Biochemist: The target is a phosphoesterase with this sequence: MIVAGEWWERQRDASAAVPGLPAATVRAWTASGRVRSVRVGGAVWVSMPDVLAADAQSRRRRRPGRAAPPPGV
The starting nanobody is: QVKLQESGGGLVQPGESLTLSCAVSVRGFSIPIMGWYRQAPGKQREMVASIFLSGYLDYLDSVKGRFTVSRDNTKNTVKLQMNSLKPEDTAIYYCNADLFARIRIEDYWGQGTQVTVSS

A model of the two together, with the target as the first chain:
């Protein structure tokens, strides 16, 4: 769902949009404030840009030996 | 056309301070995460500090209490205040930003800035 020009999903549905991301992880990120959230009606909604970024950073930290890109010109 | 421009590296003595700065040239994108990574010769690259658009802060354990990351979302600038520097902090420091475009995250990196703490 798009809210104010940004992609938001129900917290319980967010992990399904990201391969291999446990629902418990999305809940932990929401609780810690890492991922923005709002309550609308009876449901918690999370920012999907935040979820995707947190997941991408987590994957980078788990993959040892990945070097920084070469310096540009 | 995303560019990251780092500044503030140099050679310092143990116990001294440095401030690294990085401006991200981008329009029309959100930047969920900005931060700093470092790599010393012969070592793997490691995350030093990240600051989320939400305000969440994540630090490498060995720099907690000494380093502070901050961001200015109007200027899309991220800074790293490094206090009480030690020789083991010697590394190339890379600015990093995760941009959200359409439906995916794209990570961007600066060229790196050398920080050397004399022993």
């Amino acid at each position: 769902m798009i809210v104010a020009g940004e992609w938001w999903e129900r917290q319980r549905d967010a992990s399904a949009a990201v391969p291999g991301l446990p629902a418990a992880t999305v809940r932990a990120w929401t609780a810690s404030g890492r991922v923005r959230s709002v309550r609308v009606g009876g449901a918690v909604w999370v920012s999907m840009p935040d979820v995707l970024a947190a997941d991408a950073q987590s994957r980078r930290r788990r993959r040892p030996g990945r070097a920084a890109p070469p310096p540009g010109v | 056309q995303v560019k990251l421009q780092e500044s503030g590296g140099g050679l310092v003595q143990p116990g001294e301070s440095l401030t690294l700065s990085c401006a991200v040239s981008v329009r029309g994108f959100s930047i969920p995460i900005m931060g700093w990574y470092r790599q010393a010769p012969g070592k793997q690259r490691e995350m030093v500090a990240s600051i989320f658009l939400s305000g969440y802060l994540d630090y490498l354990d060995s720099v907690k209490g000494r380093f502070t990351v901050s961001r200015d979302n109007t200027k899309n600038t991220v800074k790293l205040q490094m206090n009480s520097l030690k020789p083991e902090d010697t590394a190339i420091y890379y600015c990093n930003a995760d941009l959200f475009a359409r439906i995916r995250i794209e990570d961007y990196w600066g060229q790196g800035t050398q920080v050397t703490v004399s022993s």

Structural biologist: All structures and binding effects here are computed predictions, not experimental findings.

Biochemist: Numbering sequentially along each chain, what happens with phenylalanine in place of the binder's Tyr56?

Structural biologist: Predicted affinity is about the same, so the starting design stays. In CDR2, Tyr56 rests against target Ser32 and Arg34 and hydrogen-bonds to Arg34. Phenylalanine loses that bond but keeps the packing and adds target Gly33, while binder Asp58 gains a salt bridge to Arg34. The hydroxyl seems dispensable.

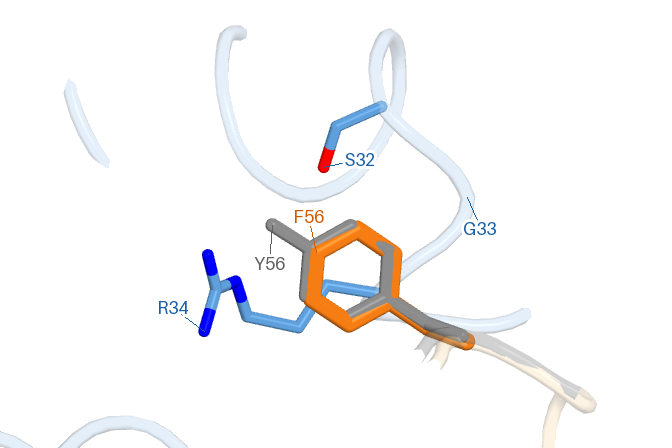
Phenylalanine in place of Tyr56 near target Ser32, Gly33 and Arg34, with the old side chain gray, the new one orange and target residues blue. Dashes in these pictures mark polar contacts in a single prediction; the description keeps to bonds found in a majority of the models.

Biochemist: And lysine in place of Pro32, in CDR1?

Structural biologist: Predicted binding is essentially unchanged, and proline stays. Both residues lie against target Pro49 and Ala53. Lysine adds a salt bridge to target Glu6 but also approaches the positive Arg36, so attraction and repulsion may cancel.

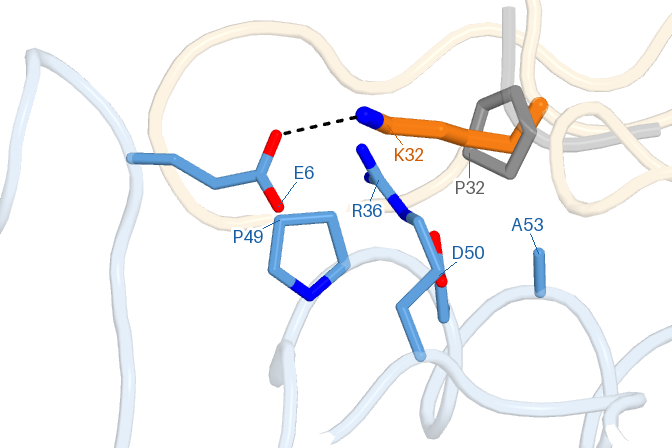
Lysine in place of Pro32, with target Glu6, Arg36, Pro49 and Ala53.

Biochemist: What about tyrosine in place of Pro32 with tryptophan in place of Phe100?

Structural biologist: This variant is predicted to bind far worse. Phe100, in CDR3, sits against target Trp7, Pro49 and Leu52, a hydrophobic patch adjoining Pro32's contacts. The variant cannot be placed reliably on the target. Larger rings may crowd the patch, but neither change can be blamed alone.

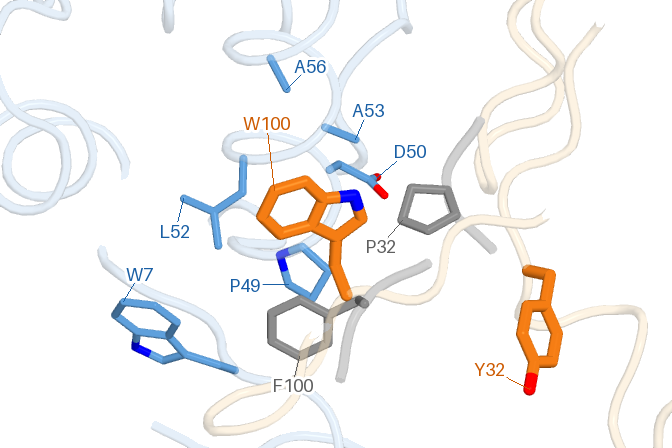
Tyrosine in place of Pro32 and tryptophan in place of Phe100, with target Trp7, Pro49, Leu52 and Ala53.

Biochemist: How does arginine in place of Asp98 fare?

Structural biologist: Predicted affinity decreases sharply. This CDR3 aspartate forms a salt bridge with Arg60 on a target helix. Reversing the charge probably turns attraction into repulsion, though there is no dependable structure of the variant to show it.

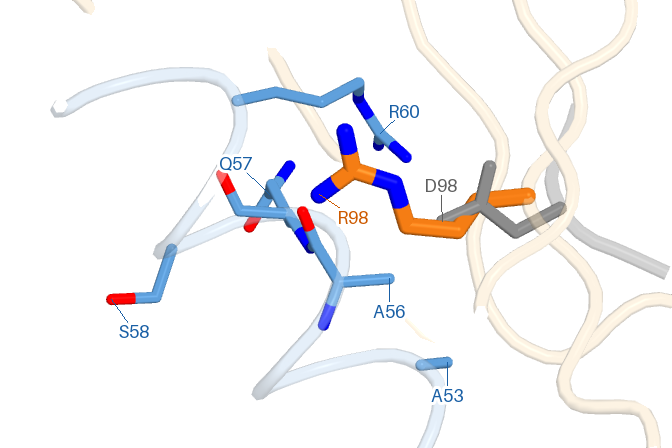
Arginine in place of Asp98, laid onto the earlier design's pose, near target Gln57 and Arg60.

Biochemist: And serine in place of Asp58 with tyrosine in place of Asp98?

Structural biologist: The variant is far less likely to bind, by the model. Asp58 in CDR2 pairs with target Arg61, as Asp98 does with Arg60. Both replacements are neutral, and no clear binding arrangement emerges. The missing salt bridges are a plausible cause, though their shares cannot be separated.

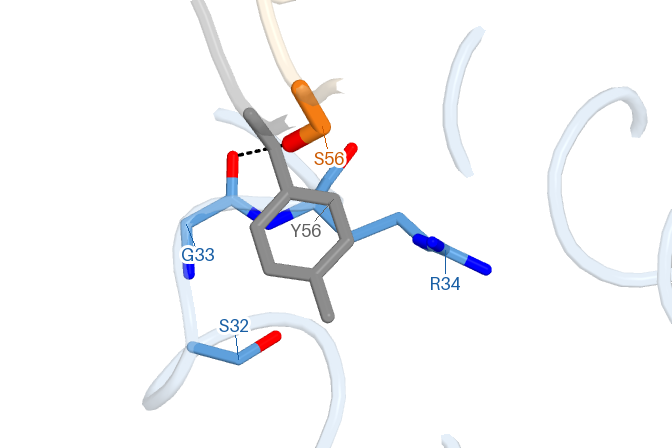
Serine in place of Tyr56, with target Ser32, Gly33 and Arg34.

Biochemist: Before that pair comes serine in place of Tyr56 alone. What does it do?

Structural biologist: Predicted affinity is much lower. Serine keeps a hydroxyl but lacks the ring that covers target Ser32 and Arg34, and the binder's position becomes uncertain. Since phenylalanine is tolerated, the ring appears to be what matters.

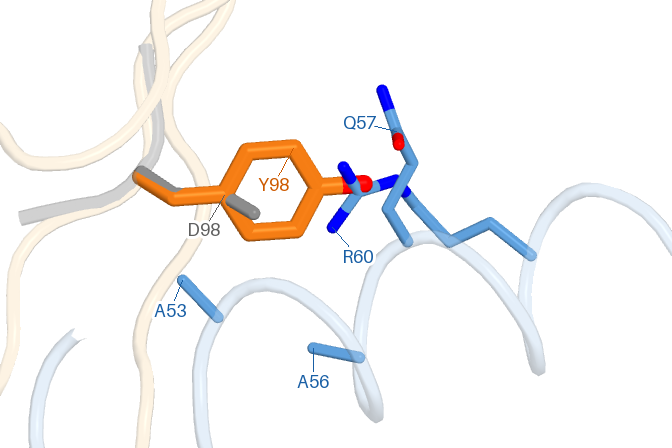
Tyrosine in place of Asp98, laid onto the earlier design's pose, near target Gln57 and Arg60.

Biochemist: What about tyrosine in place of Phe52 with arginine in place of Asp98?

Structural biologist: It is predicted to bind far worse. Phe52, in CDR2, contacts target Arg34, Ala54 and Gln57, while Asp98 pairs with Arg60. The variant has no trustworthy placement. The charge reversal is already very damaging alone, so this says little about the tyrosine.

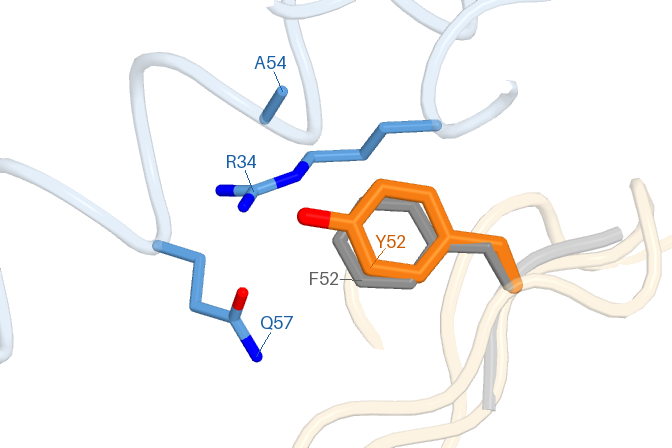
Tyrosine in place of Phe52, laid onto the earlier design's pose, with target Arg34, Ala54 and Gln57.

Biochemist: And isoleucine in place of Leu53 with glycine in place of Ser54?

Structural biologist: Predicted affinity increases, making this the best design so far. Both changes are in CDR2. Isoleucine lies against target Arg36, as leucine does. Glycine gives up serine's hydrogen bonds to the backbone of target Gly33 and Arg34 and only grazes Arg36. These contacts don't explain the gain, and neither change is isolated.

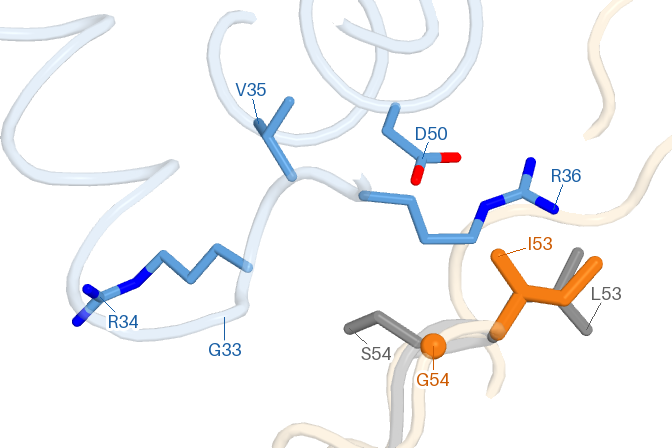
Isoleucine in place of Leu53 and glycine in place of Ser54, with target Gly33, Arg34 and Arg36.

Biochemist: From there, what does aspartate in place of Ile53 do?

Structural biologist: Predicted affinity decreases greatly, so isoleucine stays. An acid beside target Arg36 might seem attractive, but the model finds no convincing complex. Arginine also offers a hydrocarbon stretch for packing, which isoleucine may suit better than a short, charged side chain that is costly to take out of water.

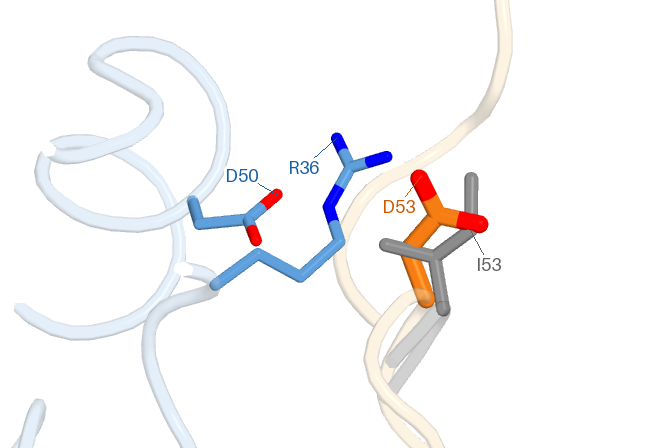
Aspartate in place of Ile53, laid onto the earlier design's pose, with target Arg36 and Asp50.

Biochemist: What about leucine in place of Phe29 with serine in place of Gly54?

Structural biologist: This is predicted to bind better, and both changes carry forward. Serine restores the hydrogen bonds to the backbone of target Gly33 and Arg34. Position 29, in CDR1, makes no lasting target contact with either side chain. The restored bonds may help, but an indirect effect of leucine cannot be excluded.

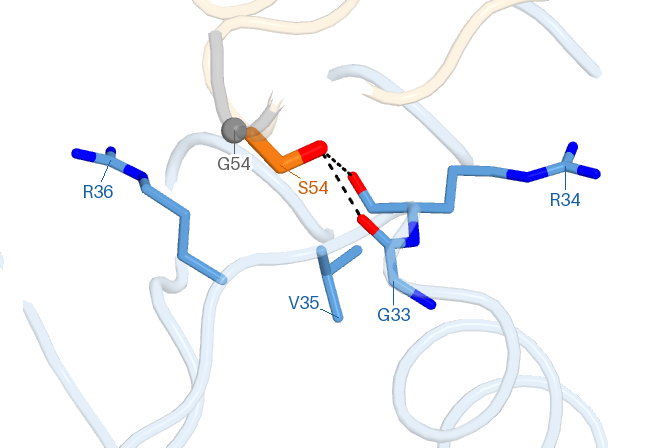
Serine in place of Gly54, with target Gly33, Arg34, Val35 and Arg36.

Biochemist: And tyrosine in place of Phe52, now on its own?

Structural biologist: Predicted affinity is higher, and Tyr52 joins the best design so far. The ring still meets target Arg34 and Ala54 but no longer Gln57. No new hydrogen bond appears, so the contacts leave the gain unexplained. A useful change can evidently go unnoticed when paired with a damaging one.

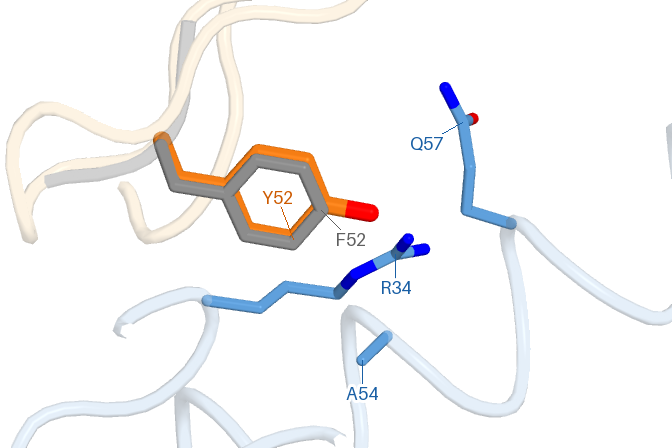
Tyrosine in place of Phe52, with target Arg34, Ala54 and Gln57.

Biochemist: How does tyrosine in place of Ile53 fare?

Structural biologist: The variant is much less likely to bind, by the model. Both side chains lie against target Arg36, so the contacts offer no explanation. The position may prefer an aliphatic side chain to a bulky ring.

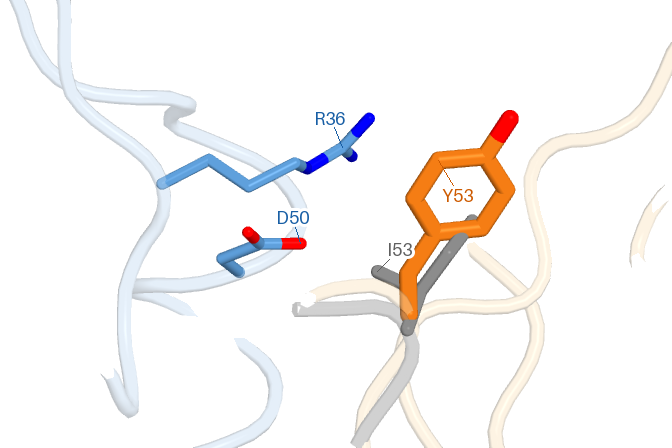
Tyrosine in place of Ile53, with target Arg36 and Asp50.

Biochemist: And proline in place of Tyr52 with threonine in place of Ile53?

Structural biologist: Predicted affinity is far lower. Proline removes the ring that meets target Arg34 and Ala54 and restricts the backbone, while threonine makes the partner of target Arg36 smaller and more polar. Either could unsettle CDR2, but the modelled complex is too uncertain to tell.

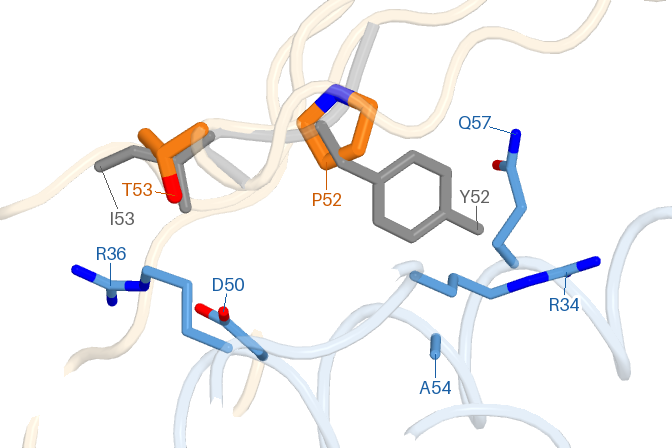
Proline in place of Tyr52 and threonine in place of Ile53, laid onto the earlier design's pose, with target Arg34, Arg36 and Ala54.

Biochemist: What about tyrosine in place of the binder's Ile33?

Structural biologist: Predicted affinity increases, and the change is kept. This CDR1 isoleucine touches target Ala53 and Gln57, whereas tyrosine both packs against Gln57 and hydrogen-bonds to it. Binder Asn96 gains a bond to Gln57 as binder Ser50 loses one. The binder's Met47 and Tyr56 also gain contacts with target Arg61 and Ser32, respectively. A better polar fit around the glutamine's amide may account for the gain.

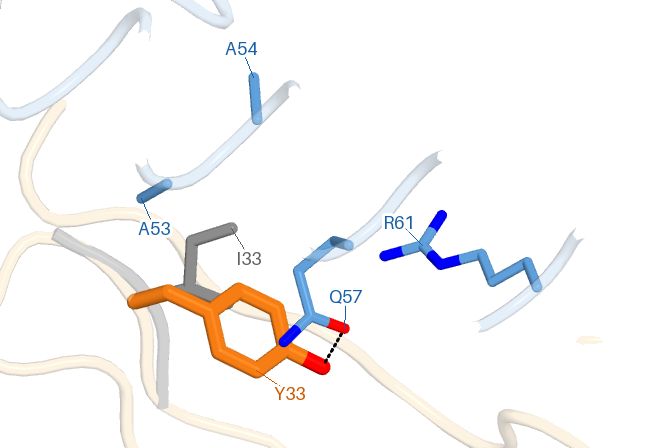
Tyrosine in place of Ile33, with target Ala53, Ala54, Gln57 and Arg61.

Biochemist: And glutamate in place of Asp98 with serine in place of Asp107?

Structural biologist: The pair is predicted to bind far worse. In the best design so far, both CDR3 aspartates form salt bridges with target Arg60, and Asp98 also hydrogen-bonds to target Gln57. The variant yields no reliable complex. Glutamate keeps the charge but may reach too far, while serine removes a charge; either could be responsible.

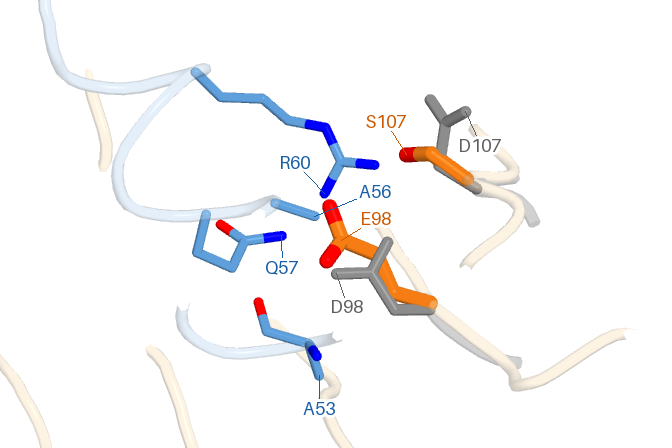
Glutamate in place of Asp98 and serine in place of Asp107, laid onto the earlier design's pose, near target Gln57 and Arg60.

Biochemist: What does glycine in place of Tyr56 do?

Structural biologist: Predicted affinity decreases steeply. Tyrosine covers target Ser32, Gly33 and Arg34 and hydrogen-bonds to Arg34, whereas glycine makes only a backbone hydrogen bond with Gly33. Binder Ser54 also loses its bond to Arg34, and a new salt bridge from binder Asp58 to that arginine apparently cannot compensate. As with serine, the missing ring is the likely cause.

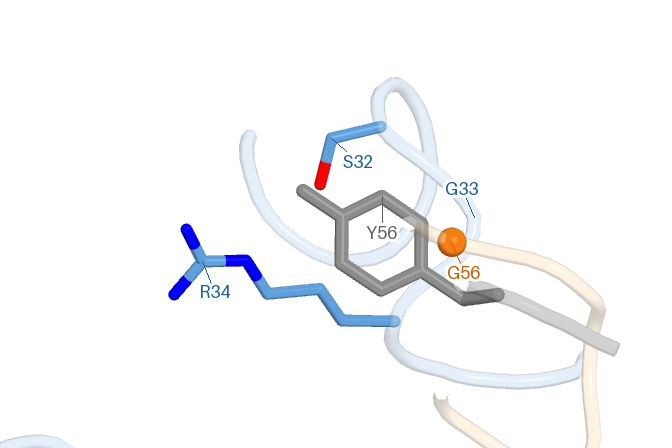
Glycine in place of Tyr56, with target Ser32, Gly33 and Arg34.

Biochemist: Which design is best overall?

Structural biologist: The one carrying Leu29, Tyr33, Tyr52 and Ile53, with Ser54 restored. It is predicted to bind far better than the start, and its interface is modelled with confidence. Its sequence is: QVKLQESGGGLVQPGESLTLSCAVSVRGLSIPYMGWYRQAPGKQREMVASIYISGYLDYLDSVKGRFTVSRDNTKNTVKLQMNSLKPEDTAIYYCNADLFARIRIEDYWGQGTQVTVSS

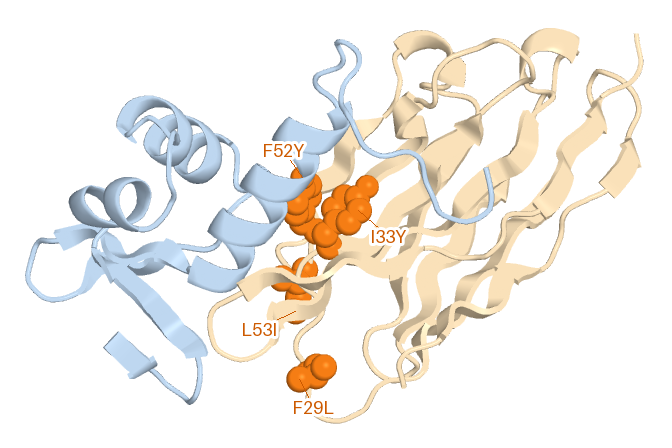
The whole final complex, with the target pale blue, the binder pale orange and side chains that differ from the start as orange spheres.

Biochemist: So what does this target want from a binder?

Structural biologist: The predictions favor acids facing the target's helical arginines, with Asp98 and Asp107 at Arg60 and Asp58 at Arg61. They favor hydrogen-bonding partners around target Gln57, including Tyr33. Along the target loop from Gly33 to Arg36, they favor tyrosine at binder position 52, an aliphatic residue at 53 and an aromatic ring at 56, with Ser54 bonding to the loop's backbone. Binder Pro32, Phe100 and Ile105 cover the hydrophobic patch of target Trp7, Pro49, Leu52 and Ala53.

They disfavor arginine at binder position 98, aspartate or tyrosine at 53, and losing the ring at 56. From paired changes only, they also caution against enlarging 32 and 100 together, combining proline at 52 with threonine at 53, and replacing Asp98 along with Asp58 or Asp107.